# Design review of an antibody Fv against a Salicaceae TF-B3 domain-containing protein

The starting design is a 234-residue antibody Fv that modeling cannot place reliably on its target, a TF-B3 domain-containing protein from Salicaceae. All structures here are computer models, and the effects on binding are predicted from them rather than measured.

Target sequence: MEQVAMEKALSKSDATNNRMELPMESLRNFPIPDGQNYFEFVAMDTVDRPWEFKVSTRNEGKYKKPWMSGQWGSYAHEKGLKKGDRVKLIMQVEGNGVRSYRITAERNLAMGIWIPVEDFAS

Starting design: VH: EVQLVQSGAEVKKPGASVKVSCKASGYIRNILRIHWVRQAPGQGLEWIGYIVPNYNKPTYRRKFQGRVTMTADTSTSTVYMELSSLRSEDTAVYYCARLLFGDGDPDSFDYWGQGTLVTVSS VL: DVQVTQSPSSLSASVGDRVTITCRSSQSIDDIFGNNLLSWYLHKPGKAPQLLIYEASNRASGVPDRFSGSGSGTDFTLTISSLQPEDFATYYCQQDDGTTYTFGQGTKVEIK

Modelled complex:
């Protein structure tokens, strides 16, 4: 059963750095094991290319601030991401209990019409 | 605890095939890509390819395309690398590994199997 | 595939020497965007390779501070500021382009 694990329109910082800020409500879809502050996974893109990501938290005052790193910078660069692009992670729990992820990125063309960012490169 | 445990040494004749297993444990089982790297006597490390176990999706170095097959059994958290049409120059120690994608985060680690010696001789 | 070439192939040195190993890649890759393009490994016979440096300049956990990495673009350097007896080994650079992985041919560091 597939569900949206994370959806975000990128900030300028997200699109130009080696990590992006993860929406706090998304953290439940990246179950960090006891005894550590990160969760590593592979997401497949729209052409079945794998990308390794790491979702991590840090104590900053009384709030955890989650980030996604790993190959994020490489993904953003390869896809030509920029501020305002919408990134989604789609999750499915496999029969062995392990979560699988797909990642997509879209750009707003006009009036809520979202097109895969890859289509803008041609 | 994260471990990669490989099958034992193999002795093969030229023209045969060998299938090496690598069982993963800990939080990385089935969720991260697993690489295969070999070292022939007197030679350097040589990357063969990787597999993403949940997707049973391999990527092979061009040199090995057509001779290597990587598969996964997610029910046993085991990946396999099969090399066919063996030659004497395929004599090597074969490692499975989880290789670090560095992104500036602390606490990221490589994990390597113990190695499997494959000897190809008449 | 990205190709990486190490220099030298081997060297002889004494304990206490400063050792420099270089790695050149066939493609320039910009690490400003957090791409982790180059790592350095130490490998001794009978043991699995050990990660020393990741992201060109970051020491892996537990690695002594005599090991340092530098460089960007196509040219990278591993420096051992004062060689110790346990540092006699073969050193590899390893580059990834996000899809494929390449090890250099190795640099064997031998006691003089």
């Amino acid at each position: 059963m597939e569900q949206v694990a994370m959806e975000k329109a990128l900030s300028k910082s997200d699109a130009t750095n080696n990590r992006m800020e993860l929406p706090m409500e998304s953290l439940r879809n990246f179950p960090i094991p006891d005894g550590q502050n990160y969760f590593e996974f592979v997401a497949m893109d729209t052409v079945d290319r794998p990308w390794e990501f790491k979702v991590s938290t840090r104590n900053e005052g009384k709030y955890k601030k989650p980030w996604m790193s790993g190959q994020w910078g490489s993904y953003a660069h390869e896809k030509g991401l920029k501020k305002g692009d919408r990134v989604k992670l789609i999750m499915q729990v496999e029969g062995n209990g392990v979560r699988s992820y797909r990642i997509t990125a879209e750009r707003n063309l006009a009036m809520g019409i979202w097109i895969p960012v890859e289509d803008f490169a041609s | 605890e994260v471990q990669l445990v490989q099958s034992g040494a193999e002795v093969k004749k030229p023209g045969a095939s060998v299938k090496v297993s690598c069982k993963a444990s800990g939080y990385i089982r089935n969720i991260l890509r697993i690489h295969w790297v070999r070292q022939a006597p007197g030679q350097g490390l040589e990357w063969i390819g990787y597999i993403v176990p949940n997707y049973n999706k391999p990527t092979y170095r061009r040199k090995f395309q057509g001779r290597v097959t990587m598969t996964a059994d997610t029910s046993t958290s085991t990946v396999y690398m099969e090399l066919s049409s063996l030659r004497s120059e395929d004599t090597a120690v074969y490692y499975c590994a989880r290789l670090l994608f560095g992104d500036g985060d602390p606490d990221s680690f490589d994990y390597w199997g113990q190695g499997t010696l494959v000897t190809v001789s008449s | 595939d990205v190709q990486v070439t190490q220099s030298p192939s081997s060297l002889s040195a004494s304990v206490g020497d400063r050792v420099t190993i270089t790695c050149r890649s066939s493609q320039s890759i910009d690490d400003i965007f957090g791409n982790n393009l180059l790592s350095w490994y130490l490998h001794k016979p009978g043991k699995a390779p050990q990660l020393l440096i990741y992201e060109a300049s970051n020491r892996a956990s537990g690695v002594p501070d005599r090991f340092s990495g530098s460089g960007s673009g196509t040219d990278f350097t591993l420096t051992i500021s004062s060689l110790q007896p346990e540092d006699f080994a073969t050193y590899y650079c390893q580059q990834d382009d996000g899809t494929t992985y390449t090890f250099g041919q190795g640099t064997k560091v031998e006691i003089k």

Residues are numbered sequentially along each chain, not by an antibody numbering scheme.

1. Modeling suggests that, with heavy-chain Y55F and light-chain D31Y, the binder gains a great deal of affinity. It now has a defined pose, in which heavy-chain Phe55 of CDR-H2 rests against target Met44 and Ser100. Removing the hydroxyl plausibly suits the ring to the nonpolar methionine. Light-chain Tyr31, in CDR-L1, makes no lasting contact, though this mutant cannot separate the two effects. Both substitutions are carried forward.

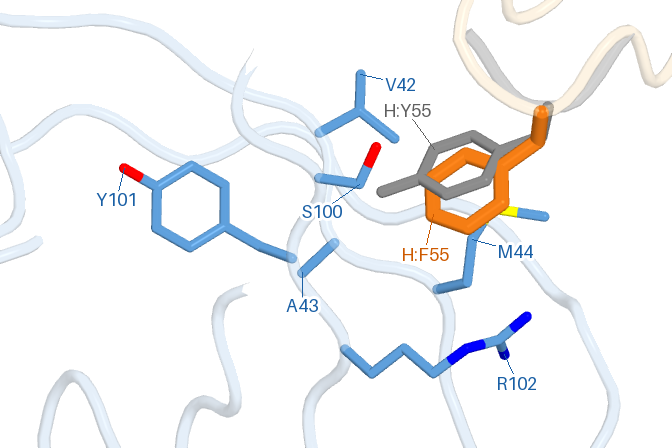
Heavy-chain Y55F near target Met44, Ser100 and Arg102, with the old side chain in gray, the new one in orange and target residues in blue. Dashes in these pictures mark polar contacts in a single prediction; the discussion ignores those that don't recur across predictions.

2. With heavy-chain N30L, the binder is expected to bind about as tightly as the best design so far. Asn30, in CDR-H1, lies against target Val98, whereas the leucine finds no consistent partner. That contact appears to contribute little, and a hydrophobic side chain gains nothing from the nearby valine. The substitution is not kept.

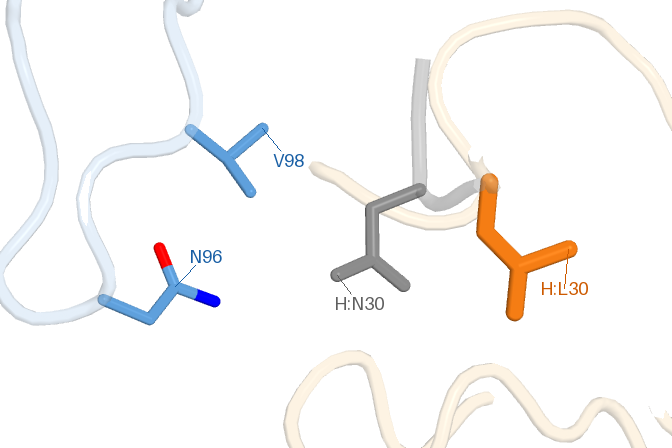
Heavy-chain N30L beside target Asn96 and Val98.

3. The mutant carrying heavy-chain Y27N and K57Y is predicted to fall far short of the best design so far. Tyr27 of CDR-H1 lies against target Pro33, Tyr38 and Glu40 and hydrogen-bonds to that glutamate. Lys57 of CDR-H2 touches target Met44 and hydrogen-bonds to the backbone of target Asp48. With both replaced, the binder has no reliable placement. Either loss could be responsible, and neither substitution is kept.

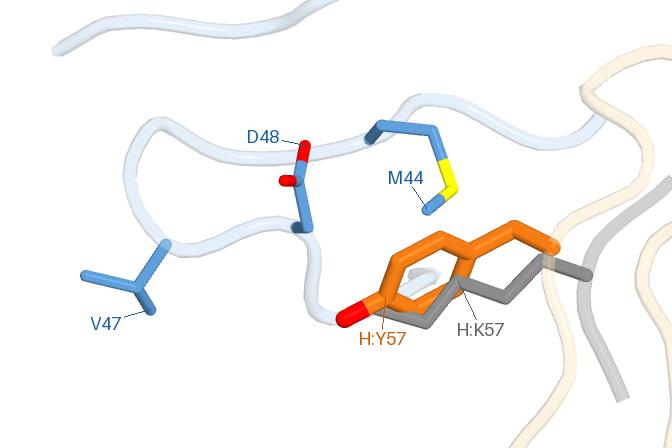
Heavy-chain K57Y with target Met44, Val47 and Asp48.

4. Heavy-chain Y27N alone yields a binder predicted to grip the target far less firmly than the best design so far. The pose again becomes uncertain, probably because asparagine is too small to replace the ring's packing or to reach target Glu40 as the hydroxyl does. This substitution is enough to account for the previous result, leaving the effect of K57Y unknown. Heavy-chain Tyr27 stays.

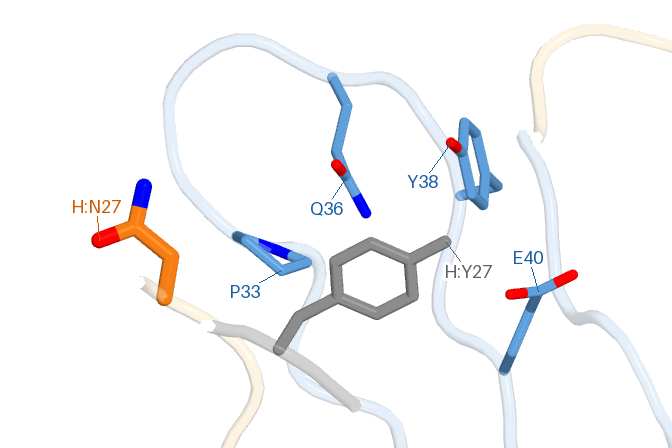
Heavy-chain Y27N laid onto the earlier design's pose, with target Pro33, Gln36, Tyr38 and Glu40.

5. Introducing heavy-chain R33Q sharply decreases the predicted affinity. In the best design so far, this CDR-H1 arginine forms a salt bridge with target Glu52 and a hydrogen bond with target Gln71. The mutant has no dependable pose. Glutamine can still make hydrogen bonds but is shorter and neutral, so the missing positive charge is a likely cause. The substitution is dropped.

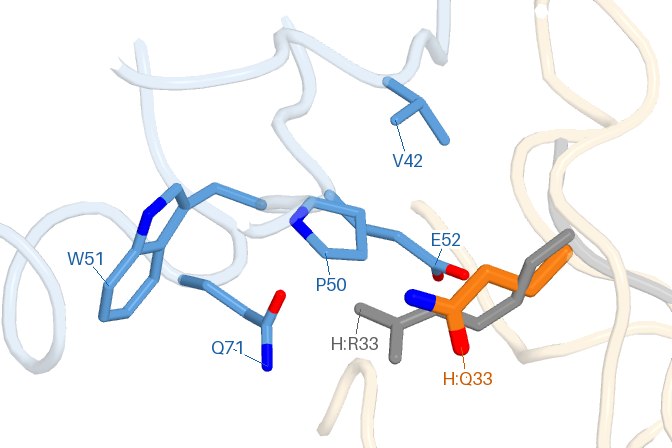
Heavy-chain R33Q superimposed on the earlier design's pose, near target Pro50, Glu52 and Gln71.

6. As a variant of the best design so far, the mutant with heavy-chain N30I and F109L is modeled as a roughly equal binder. Ile30 only grazes target Val98, which the asparagine lies against. Position 109, in CDR-H3, has no regular contact with the target as either phenylalanine or leucine. Both changes seem peripheral to the interface, and neither is adopted.

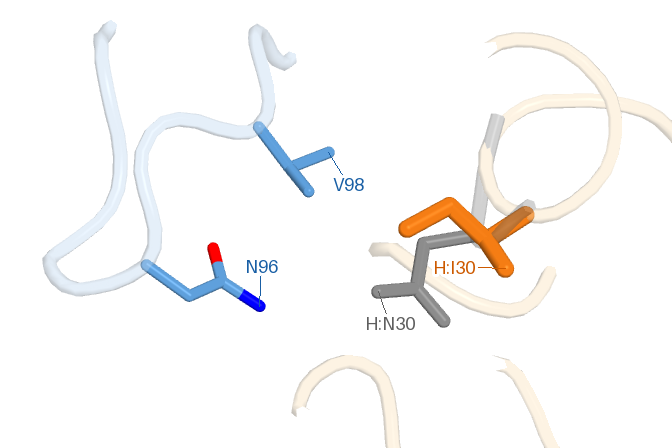
Heavy-chain N30I next to target Asn96 and Val98.

7. Modeling suggests that, with heavy-chain N30R and D107E, the binder loses much of its affinity. It can no longer be placed with confidence, and the old contacts do not explain why: the contact between heavy-chain Asn30 and target Val98 seems dispensable, and Asp107 of CDR-H3 has no stable target partner. A long cation at position 30 or a disturbed CDR-H3 could be at fault. Both substitutions are discarded.

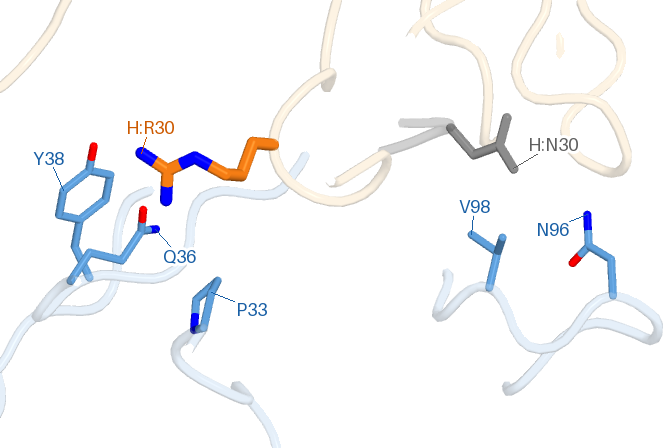
Heavy-chain N30R laid onto the earlier design's pose, with target Tyr38, Asn96 and Val98.

8. With heavy-chain F55D and F101R, the binder is expected to bind far less tightly. In the best design so far, Phe55 meets target Met44 and Ser100, while Phe101 of CDR-H3 lies across target Glu52, Gly70 and Gln71. Exchanging both rings for charged groups leaves no settled pose. Lost aromatic packing is a reasonable explanation, and any attraction between the arginine and target Glu52 evidently fails to compensate. The two effects cannot be separated, and both phenylalanines stay.

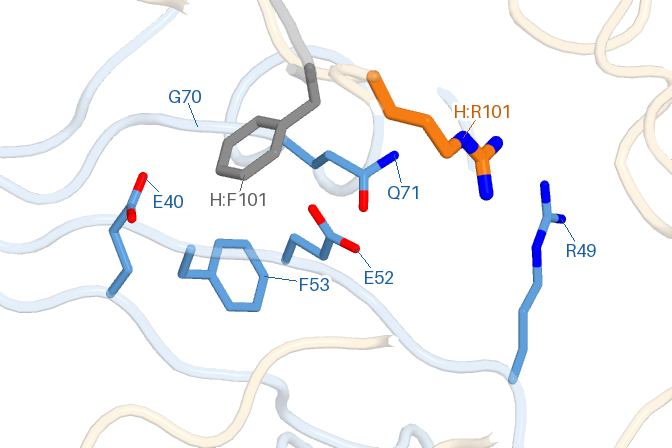
Heavy-chain F101R among target Glu40, Glu52, Phe53, Gly70 and Gln71.

9. The mutant carrying heavy-chain R98F and light-chain Y31W underperforms the best design so far by a wide margin in predicted binding. Heavy-chain Arg98, at the base of CDR-H3, forms a salt bridge with target Glu40 that phenylalanine cannot make, while light-chain Tyr31 has no persistent contact to lose. The mutant's placement is uncertain. The lost charge pair is the likelier cause, although the bulkier tryptophan may contribute. Neither substitution is retained.

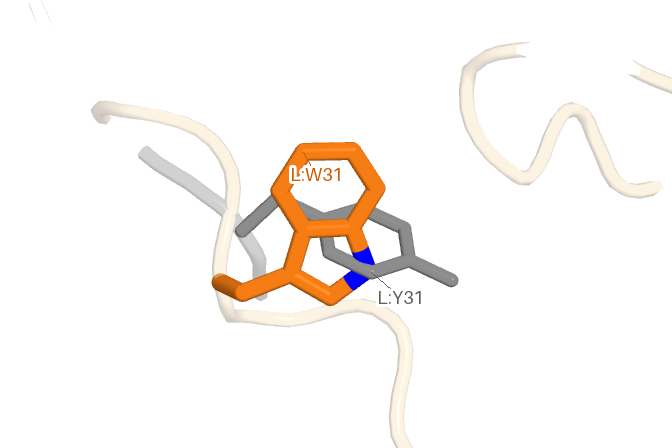
Light-chain Y31W laid onto the earlier design's pose, with no target residue close enough to be drawn.

10. Heavy-chain I31L with N54T yields a binder predicted to grip the target more firmly than the best design so far. In CDR-H1, Ile31 rests on target Phe39, whereas Leu31 just brushes target Val42. In CDR-H2, Asn54 hydrogen-bonds to the backbone of target Arg99, whereas Thr54 lightly touches target Val98, Arg99 and Ser100. These lighter contacts do not themselves explain the gain. It may come from a small resettling of CDR-H1, since heavy-chain Tyr27 now reaches target Gln36 and heavy-chain Leu32 reaches target Glu52. The substitutions are carried forward as a pair.

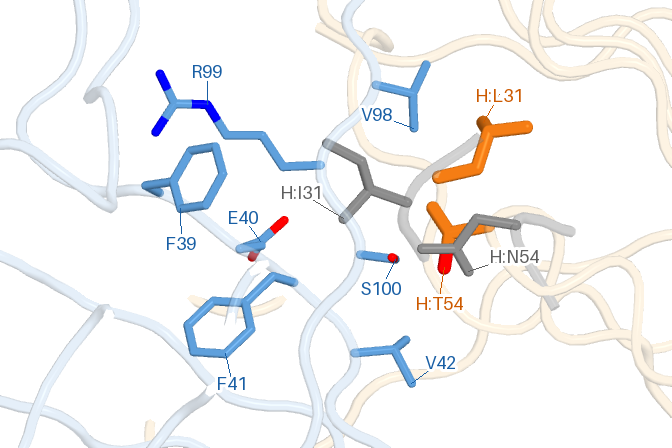
Heavy-chain N54T and I31L with target Phe39, Val42, Val98, Arg99 and Ser100.

11. Introducing heavy-chain R33K increases the predicted affinity. Lysine keeps the arginine's salt bridge with target Glu52 and its packing against target Pro50 and Glu52. It gives up a backbone hydrogen bond to that glutamate and the hydrogen bond to target Gln71, and heavy-chain Leu32 loses its contact with target Glu52. In return, heavy-chain Leu31 forms a backbone-to-backbone hydrogen bond with target Val42, while heavy-chain Asn30 and Thr54 settle against target Val98 and Ser100, respectively. Together with R33Q, this suggests that the charge matters most and that a slimmer cation lets the loop fit better. Lys33 is carried forward.

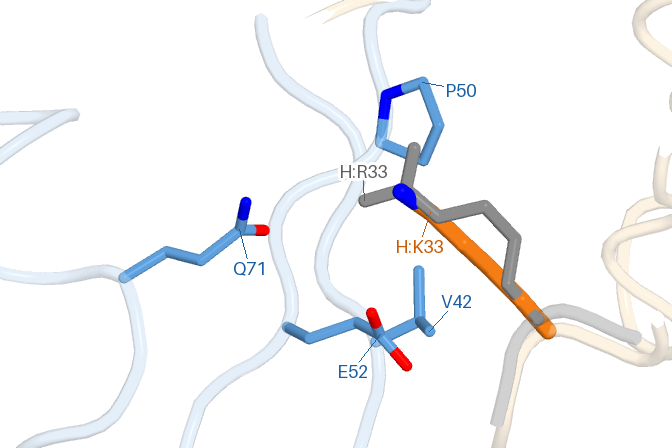
Heavy-chain R33K with target Val42, Pro50, Glu52 and Gln71.

12. As a variant of the best design so far, the mutant with heavy-chain V52I and light-chain N35I is predicted to be a weaker binder. Heavy-chain position 52, in CDR-H2, sits against target Val42 and Pro50 with either side chain. In CDR-L1, Asn35 has no regular partner and Ile35 only skims target Asn18. The added hydrophobic bulk gains almost no contact, but the contacts give no clear reason for the loss. Neither substitution is kept.

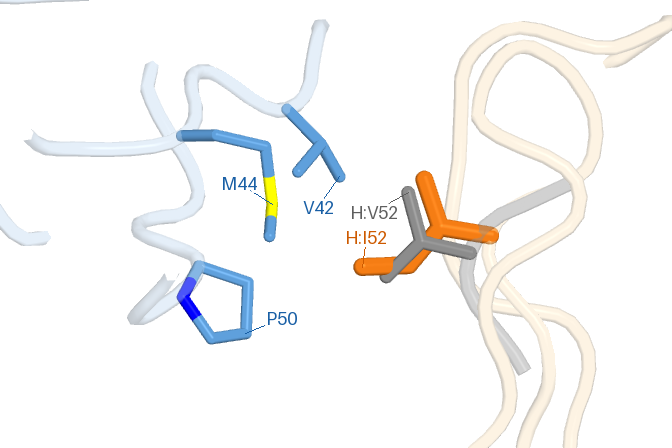
Heavy-chain V52I facing target Val42, Met44 and Pro50.

13. Modeling suggests that, upon heavy-chain F55Y, the binder suffers a large loss of affinity. Phe55 lies against target Met44, Ser100 and Arg102. Tyrosine trades the Arg102 contact for one with target Val42 and hydrogen-bonds to the backbones of target Val42 and Tyr101. Farther away, light-chain Asn35 gains a hydrogen bond to target Gln71, and light-chain Phe33 leaves target Gly73. The new bonds may not repay the cost of burying the hydroxyl and shifting the binder to accommodate it. This reversal supports Y55F as a source of the first mutant's gain, and Phe55 stays.

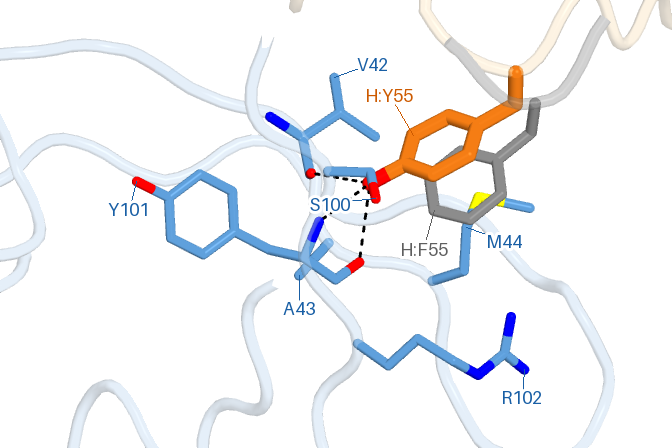
Heavy-chain F55Y with target Val42, Met44, Ser100, Tyr101 and Arg102.

14. With heavy-chain V52I alone, the binder is expected to bind less tightly than the best design so far. Isoleucine touches target Val42 and Pro50 as valine does, but heavy-chain Lys33 and Tyr50 both lose contact with that proline. The extra carbon seems to crowd a snug site and hold its neighbors away. This could also account for the loss seen when it is paired with light-chain N35I. Heavy-chain Val52 stays.

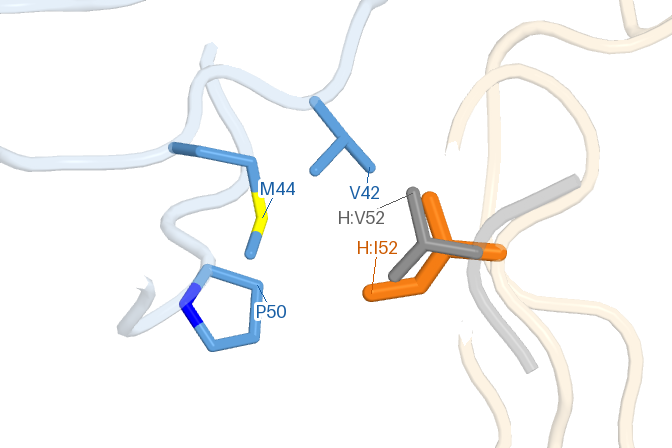
Heavy-chain V52I as a single substitution, beside target Val42, Met44 and Pro50.

The best design overall is mutant 11, which carries heavy-chain I31L, R33K, N54T and Y55F and light-chain D31Y. It is predicted to bind far better than the starting design, and its interface is modeled with confidence.

Final design: VH: EVQLVQSGAEVKKPGASVKVSCKASGYIRNLLKIHWVRQAPGQGLEWIGYIVPTFNKPTYRRKFQGRVTMTADTSTSTVYMELSSLRSEDTAVYYCARLLFGDGDPDSFDYWGQGTLVTVSS VL: DVQVTQSPSSLSASVGDRVTITCRSSQSIDYIFGNNLLSWYLHKPGKAPQLLIYEASNRASGVPDRFSGSGSGTDFTLTISSLQPEDFATYYCQQDDGTTYTFGQGTKVEIK

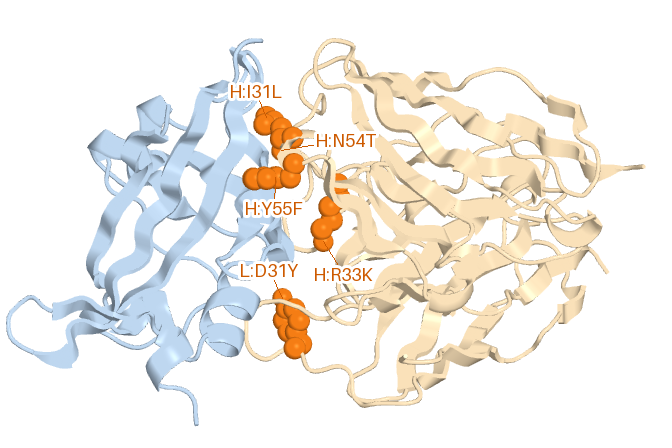
The whole final complex, with the target in pale blue, the binder in pale orange and the side chains that differ from the start as orange spheres.

The predictions favor a binder that covers the target's strands mainly with its heavy chain, using closely fitted nonpolar side chains. Heavy-chain Phe55 lies on target Met44, Ser100 and Arg102, heavy-chain Val52 on target Val42 and Pro50, and heavy-chain Phe101 on target Glu40, Glu52, Phe53 and Gly70. Heavy-chain Leu31 and Thr54 are favored as a pair. Heavy-chain Tyr27 is worth preserving because asparagine there is very costly in an earlier design, although it is not among the final model's steady contacts.

The modeled interface also pairs opposite charges. Target Glu52 favors a cation at heavy-chain position 33, with lysine ahead of arginine. Target Glu40 pairs with heavy-chain Arg98, and target Lys54 with heavy-chain Asp103 and Asp105. The aspartates are untested, and heavy-chain Arg98 and Phe101 are probed only in double mutants.

The predictions argue against a hydroxyl on the ring at heavy-chain position 55, extra bulk at 52, removal of the positive charges, and charged replacements for the interface phenylalanines. Hydrophobic substitutions at heavy-chain position 30 bring no predicted gain. On this surface, the models favor side chains of matching size and charge over those that merely add hydrogen bonds.